Target, nuclear transport factor 2 from Halieaceae: MDYAKAAAAVQQYMDGLTGEDVSVIVDLYADDAQIEDPIGSDIVSGREAITQFYGGVLANIKGAELSGPIRVAANEVAFPFQITIGAGDAPMYMDIIDVFKFNDEGKVVLMRAFWGPENTRS

Starting binder, a 116-residue nanobody: EVQLQASGGGLVQAGGSLRLSCAASRSLDNVLYMGWYRQAPGKQRELVASITSNGSTYYPDSVKGRFAISRDNAENTVYLQMNSLKPEDTAVYYCNTELHRYEVFWGQGTQVTVSS

The two are predicted to dock like this:
């Protein structure tokens, strides 16, 4: 995977998380892609389920930003970022690492998200 | 929507015990996890115990061996048993749940004060 293409995909993901148009994120994914978010949860498979998944994500988060450099190896990119959850006086922050695995067409076929209760701050 | 109500706080002497309860307004069968956090004055809120839907637990070193989290799904309640309490355990204790990914609900805090 070309580093510049992986970085562009990650930037599109960050833009989508901070925007209101779920298609920005969903367009990154192959039709038969899978999401495991967080690791150990039920797998989200296919474009319809992924669209519903991100509809919920965008409804719940207030912001997202990279917290460090991306790492590219083989056909995968790992990237650390922080999301902001909730409104009002006490927003909550989550520190997350995502990994995208790309197919030969540059679409995400597998996304794995690494986070748990220890990664939550308020 | 989930409402959480934490209770069981109070004043206790060092070396004593308290049991906190967190009652949920709906079933906890489908949550990702339940957690107990504490916040001392001038400090960030910190995790002190968590339990997943399959019963796996986590504790930071500061409380490991002294605190125990458990849940009663029939009563939609999560407990924190706090033993061998120290003055540094003095804080407001909060419970939370992550019902769906990135959808977090907090309870109101309950004050725990440990006198020397």

The site combined target helices (Phe53, Val57, Asn60, Pro117, Glu118), strands (Ile83, Ile85, Met92, Met94, Ile96) and loops (Asp37, Pro38, Ile61, Trp115). All three binder CDRs and part of the framework touched it. Numbering is sequential along each chain, not an antibody scheme. All structures and outcomes were computed, not measured. Each candidate was made from the incumbent, the best design up to that point.

Candidate 1 was D29S+H100R+R101A. Binder Asp29 and His100 had no steady contacts, while Arg101 in CDR3 hydrogen-bonded to target Ser41 and the backbones of Asp37 and Asp42, and packed on Asp37, Pro38 and Phe53. Carrying these edits, the binder was predicted to bind better, and it became the incumbent. Ala101 touched only target Trp115, and the other new residues made no steady contact. The arginine's hydrogen bonds were evidently dispensable, though the contacts did not explain the gain.

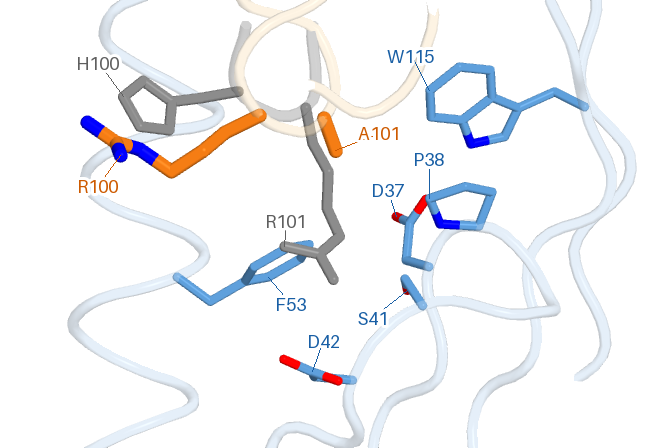
R101A and H100R near target Asp37, Phe53 and Trp115, with old side chains gray, new ones orange and target residues blue. Dashes in these pictures mark polar contacts in a single prediction; the description keeps to bonds found in a majority of the models.

Candidate 2 was A101Q+Y102I+E103K, all in CDR3. Ala101 had touched target Trp115, and Glu103 target Asn60. Tyr102 had hydrogen-bonded to target Asp37 and Trp115 and packed against both, as well as Val57, Ile61, Ile83, Ile85, Met94 and Ile96. Scoring placed the computed complex far below the incumbent. No reliable pose emerged. Isoleucine has neither tyrosine's reach nor its hydroxyl, a plausible cause, although both neighbors also changed.

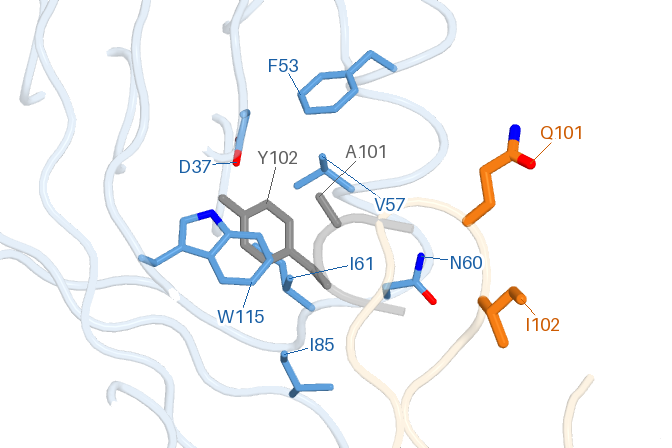
Y102I and A101Q laid onto the earlier design's pose, near target Asp37, Val57 and Trp115.

Candidate 3 was L32F+Y33D+E98N. In CDR1, Leu32 had packed on target Pro38 and Trp115, and Tyr33 on target Pro117. Glu98 in CDR3 had lain against target Trp115. Predicted binding after these edits was weaker. The old partners remained, Phe32 added target Ser41, and binder Ala101 gained target Gly56, Val57 and a backbone hydrogen bond to Asn60. Extra contacts did not mean improvement, perhaps because aspartate covers a proline less well than an aromatic ring does.

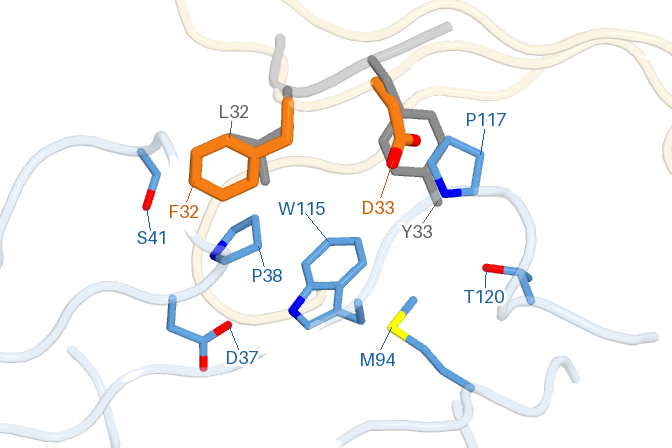
L32F and Y33D near target Pro38, Ser41, Trp115 and Pro117.

Candidate 4, L32T+Y102K, replaced the leucine on target Pro38 and Trp115 and the tyrosine in the pocket beside target Asp37. With this pair, the binder was expected to bind far worse than the incumbent. Its placement was uncertain. Lysine might pair with Asp37, but would probably bury a charge among the pocket's hydrophobic side chains.

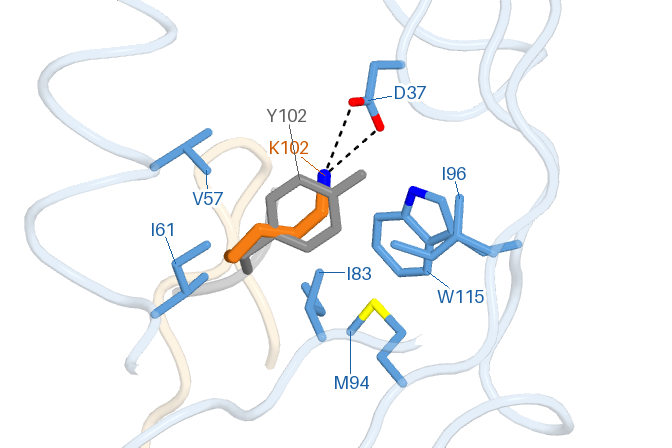
Y102K among target Asp37, Ile83, Ile96 and Trp115.

Candidate 5, Y33R+Y102T, exchanged the tyrosines that covered target Pro117 and filled the pocket. The prediction placed it far below the incumbent. No dependable complex formed. Threonine retains a hydroxyl, but is likely too short to carry it to target Asp37 and Trp115.

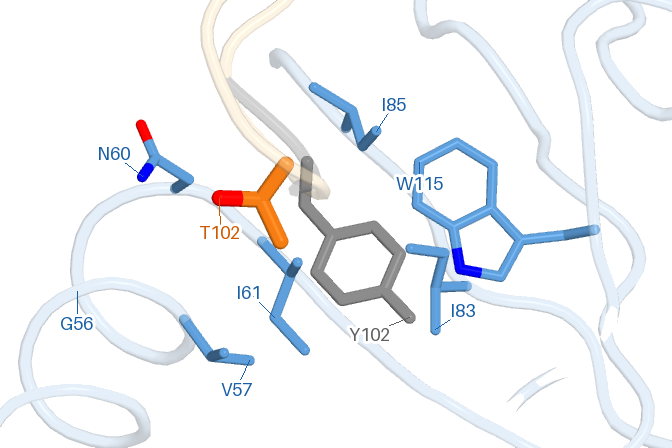
Y102T laid onto the earlier design's pose, near target Val57, Ile61 and Trp115.

Candidate 6 was L32T+Y33V+Y102R. The old CDR1 residues had rested on target Pro38, Trp115 and Pro117, and Tyr102 had occupied the pocket. Modelled binding was much weaker. The pose was unresolved. Smaller CDR1 side chains may have thinned the packing at the rim while arginine brought charge into a mostly nonpolar space.

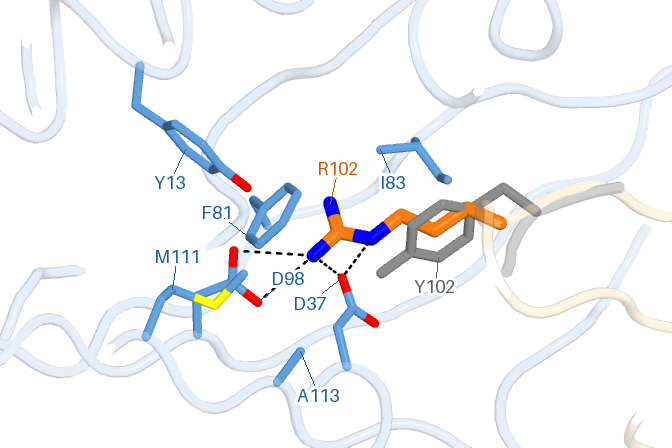
Y102R near target Tyr13, Asp37, Ile83 and Asp98.

Candidate 7 was Y58F+E98Q+A101L. Tyr58 in CDR2 had packed on target Glu118, and Glu98 and Ala101 on target Trp115. Carrying these edits, the binder had far poorer predicted binding. It found no convincing pose even with Tyr102 intact. Leucine may have crowded the pocket entrance, but the lost hydroxyl at 58 or charge at 98 could also have mattered.

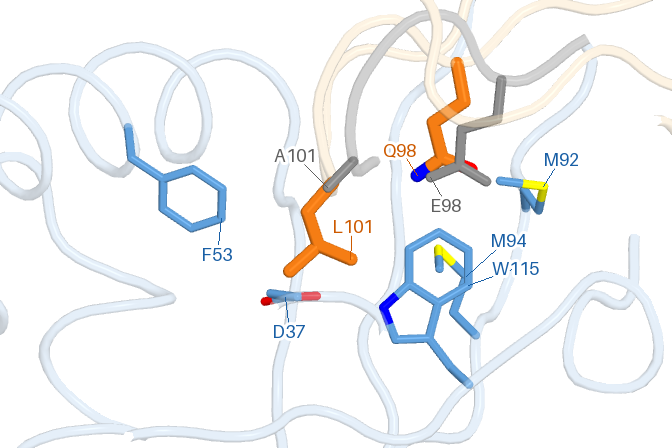
A101L and E98Q near target Asp37, Phe53, Met94 and Trp115.

Candidate 8, A101Y+Y102L+E103H, rewrote the CDR3 stretch that had touched target Trp115, the pocket and Asn60. Scoring put the modelled complex far beneath the incumbent. Its geometry could not be trusted. A tyrosine one position earlier apparently could not stand in for Tyr102, perhaps because adjacent side chains point in different directions.

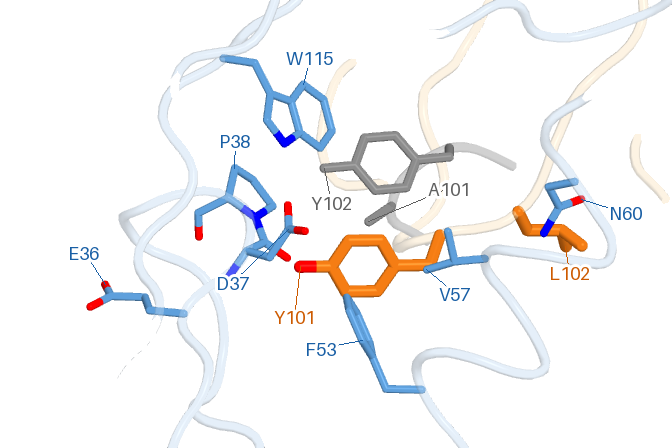
Y102L and A101Y laid onto the earlier design's pose, near target Asp37, Phe53 and Trp115.

Candidate 9 was A101V+V104A. Ala101 had touched target Trp115, and Val104 in CDR3 had packed on target Ile85 and Met92. Computed binding after the pair was weaker. Val101 met target Asp37 and Phe53 and made a backbone hydrogen bond to Asn60, while Ala104 merely grazed Ile85. Lost hydrophobic cover at 104 may have outweighed anything gained at 101.

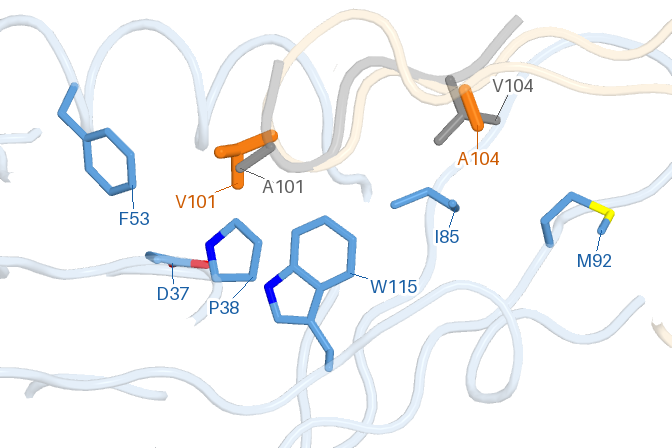
A101V and V104A near target Asp37, Phe53, Ile85 and Met92.

Candidate 10 was Y58F+Y102I+E103Y, at positions that had contacted target Glu118, the pocket and Asn60, respectively. With these edits, the binder was predicted to bind far worse. No credible pose was obtained. An aromatic ring on the other side of position 102 did not appear to compensate either.

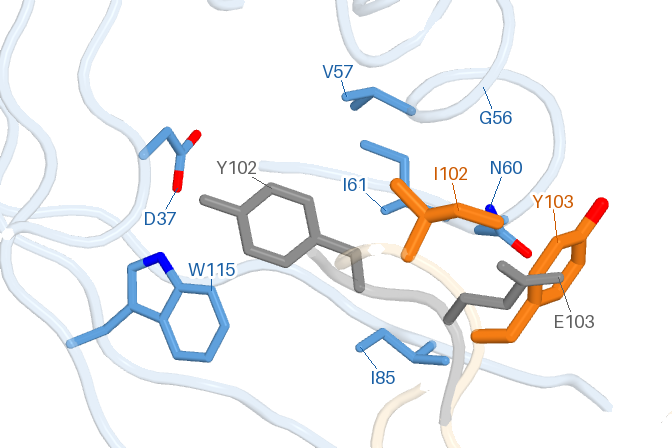
Y102I and E103Y laid onto the earlier design's pose, near target Asp37, Asn60 and Ile61.

Candidate 11 was A101L+Y102M+E103H. The old residues had met target Trp115, the pocket lining and Asn60. The calculation ranked it far below the incumbent. The binder had no settled position. Methionine suits nonpolar walls, but probably could not reproduce a rigid ring with a hydrogen-bonding tip.

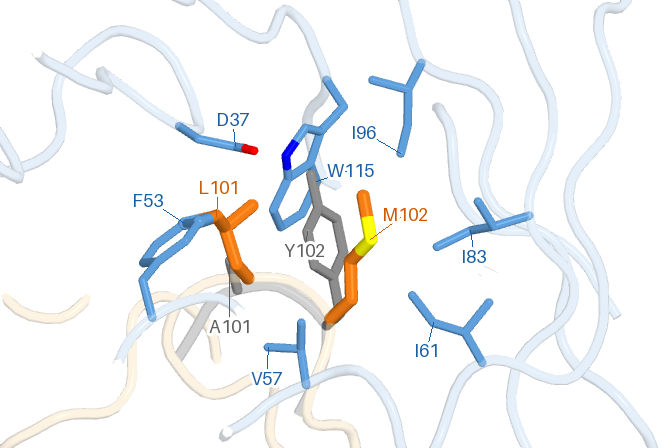
Y102M and A101L near target Asp37, Phe53, Ile96 and Trp115.

Candidate 12 was Y33R+Y102L+E103D. Tyr33 had covered target Pro117, Tyr102 had filled the pocket, and Glu103 had touched target Asn60. Expected binding was much weaker. The prediction offered no firm pose. The edit at 103 was conservative, so suspicion fell mainly on the two lost rings.

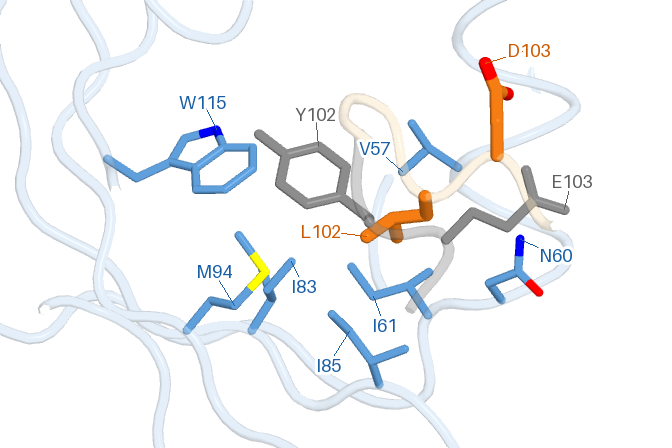
Y102L and E103D near target Val57, Asn60, Ile83 and Trp115.

Candidate 13 was L32I+Y33W+S50T. Leu32 had packed on target Pro38 and Trp115, and both Tyr33 and CDR2 Ser50 on target Pro117. Carrying the three, the binder was predicted to bind worse than the incumbent. Trp33 spread across target Trp115, Gly116 and Pro117, and Thr50 kept Pro117, but Ile32 lost Trp115. Binder Tyr102 also lost target Ile61, and Glu103 lost Asn60. Added bulk at the rim may have unseated CDR3 a little.

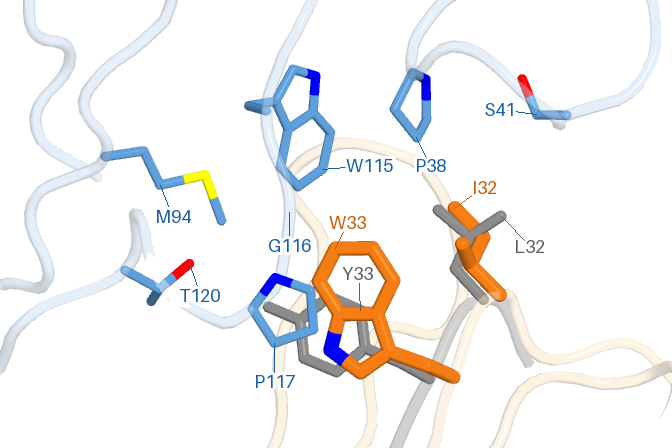
Y33W and L32I near target Pro38, Trp115, Gly116 and Pro117.

Candidate 14, S50E+A101V, enlarged the small residues against target Pro117 and Trp115, respectively. Scoring left the predicted complex far below the incumbent. It lacked a reliable pose. Val101 had allowed one in candidate 9, which cast suspicion on Glu50, a longer, charged residue beside target Pro117 and the acidic Glu118.

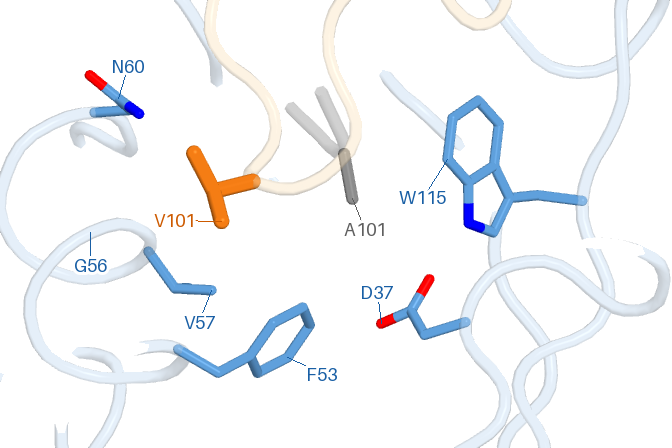
A101V near target Phe53, Val57, Asn60 and Trp115.

Candidate 15 was M34D+S56D, in CDR1 and CDR2. Neither old residue had steady target contact. Predicted binding after the pair was much stronger, and it became the incumbent. Neither aspartate touched the target steadily, but binder Tyr33 gained target Gly116, and framework Tyr37 and Arg45 gained target Thr120 and Met92, respectively. An indirect adjustment of the binder's seating seemed likely. Position 34 normally faces a nanobody's core, so aspartate there could carry a folding cost.

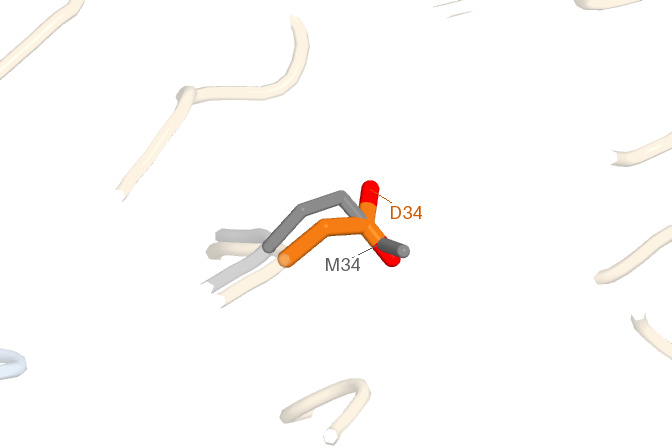
M34D, with no target residue close enough to be drawn.

Candidate 16 was Y58H+A101N+V104F. Tyr58 had packed on target Glu118, and Val104 on target Ile85. In the new incumbent, Ala101 lay against target Phe53, Gly56 and Val57, its backbone hydrogen-bonded to Asn60. With these edits, the binder was expected to bind far worse. His58 hydrogen-bonded to target Glu118, Asn101 added a bond to Asn60 but lost Phe53 and Val57, and Phe104 added Met94 and Thr120. Framework Tyr37 and Trp106 lost target Thr120, and Arg45 lost Met92. The larger ring at 104 may have wedged the framework away.

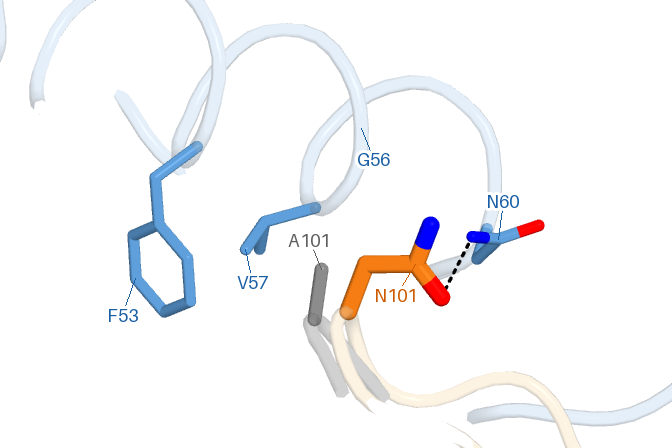
A101N near target Phe53, Gly56, Val57 and Asn60.

Candidate 17 was L32F+Y102D+V104I. Leu32 had touched target Pro38 and Trp115, Tyr102 the pocket, and Val104 target Ile85. The prediction placed it far under the incumbent. No trustworthy pose resulted. Aspartate at 102 would probably leave the pocket underfilled and face the like charge of target Asp37.

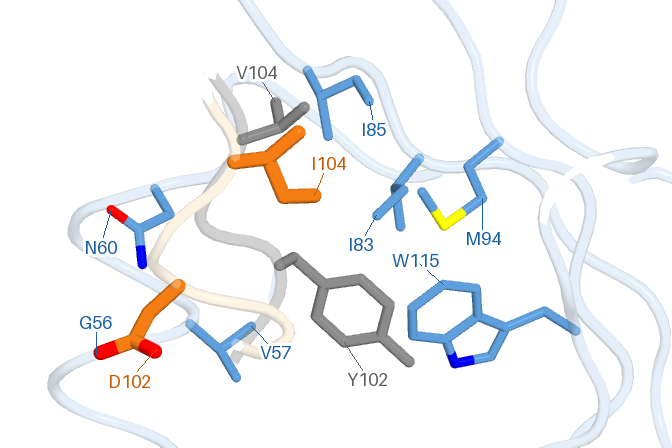
Y102D and V104I laid onto the earlier design's pose, near target Val57, Ile85 and Trp115.

Candidate 18 was Y33E+Y102R+E103D. Tyr33 had covered target Trp115, Gly116 and Pro117, Tyr102 had sat in the pocket, and Glu103 had touched target Asn60. Modelled binding was much weaker. In a shifted pose, Arg102 formed salt bridges with target Asp37 and Asp98 and a hydrogen bond to Tyr13, but lost Val57, Ile61 and Met94. Asp103 kept target Asn60, and binder Glu98 gained target Pro117. Glu33 made no steady contact, binder Leu32 lost target Trp115, and Tyr37 lost its hydrogen bond to Pro117 and its contact with Thr120. The salt bridges apparently could not repay the lost packing and the cost of burying charge.

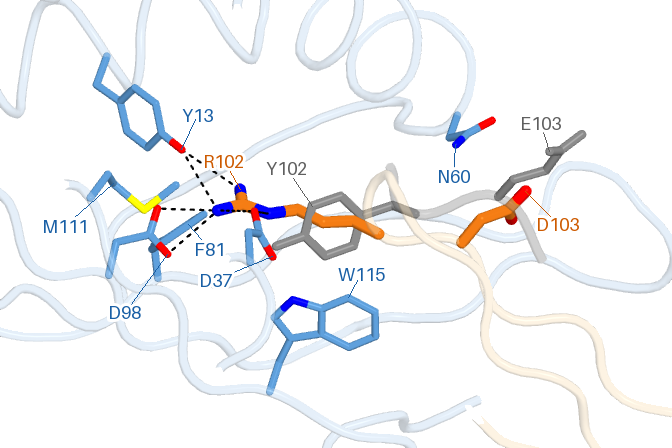
Y102R and E103D near target Tyr13, Asp37, Asn60 and Asp98.

Candidate 19 was L28I+T52S+E98D. Leu28 in CDR1 and Thr52 in CDR2 had no steady contacts, and Glu98 had packed on target Trp115. Carrying these edits, the binder was predicted to bind better, and it became the incumbent. Binder Asp98 kept target Trp115, while Ile28 and Ser52 made no steady contact. A shorter acid may have fitted more comfortably, but the contacts did not single out a cause.

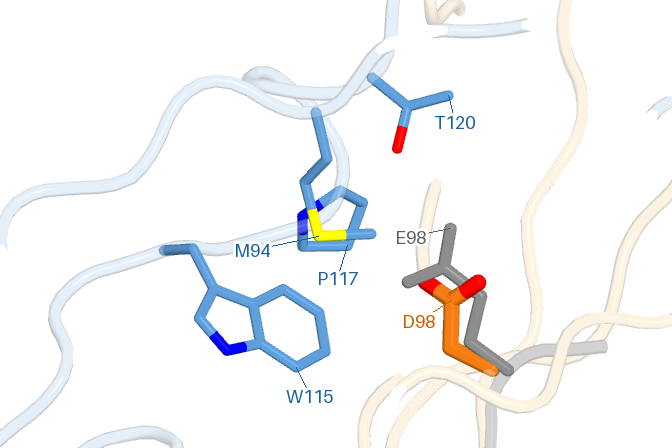
E98D near target Met94, Trp115, Pro117 and Thr120.

Candidate 19 was the best design overall, with a confidently modelled interface and far stronger predicted binding than the start. It carried L28I+D29S+M34D+T52S+S56D+E98D+H100R+R101A.

Final sequence: EVQLQASGGGLVQAGGSLRLSCAASRSISNVLYDGWYRQAPGKQRELVASISSNGDTYYPDSVKGRFAISRDNAENTVYLQMNSLKPEDTAVYYCNTDLRAYEVFWGQGTQVTVSS

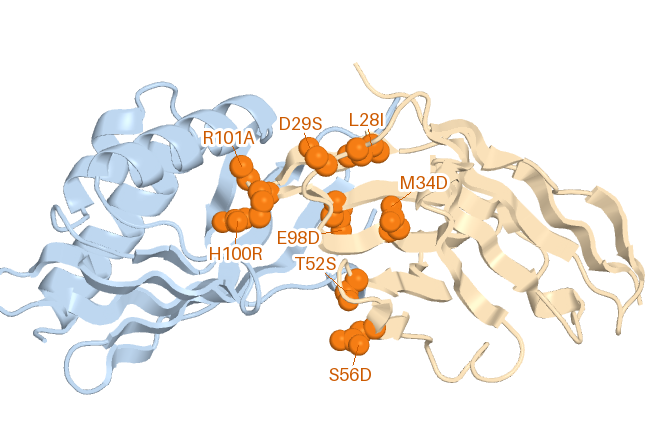
The whole final complex, with the target pale blue, the binder pale orange and side chains that differ from the start as orange spheres.

Above all, the predictions favored tyrosine at binder position 102, its ring among target Val57, Ile61, Ile83, Met94 and Ile96 and its hydroxyl able to bond with Asp37 and Trp115. Every candidate that replaced it fared far worse, whether with an aliphatic, small polar or charged residue. All of them carried other edits, however, and no other aromatic was tried there.

Beside it, the predictions favored a small alanine at 101 against the target helix bearing Phe53, Gly56 and Val57. In the final model, binder Arg100 hydrogen-bonded to the backbone of target Asp42, and Glu103 touched target Asn60. Valine remained the preference at 104, though it ended without steady contact. Around target Trp115 and Pro117, the favored residues were Leu32, Tyr33, a small Ser50 and a short acid at 98. The framework completed the interface: binder Tyr37 bonded to the backbone of target Pro117, Leu47 covered Pro117 and Glu118, Arg45 met Met92 and Ser122, and Trp106 packed on Ala87, Met92 and Thr120.

The predictions argued against charge at 33, 50 or 102, added bulk at 101 or 104, and trading nonpolar packing for extra polar bonds. Since edits always came in groups, these preferences were inferences. Every improvement included edits at positions without steady target contact, and the largest consisted only of those, so the predictions favored preserving the central contacts while varying the residues around them.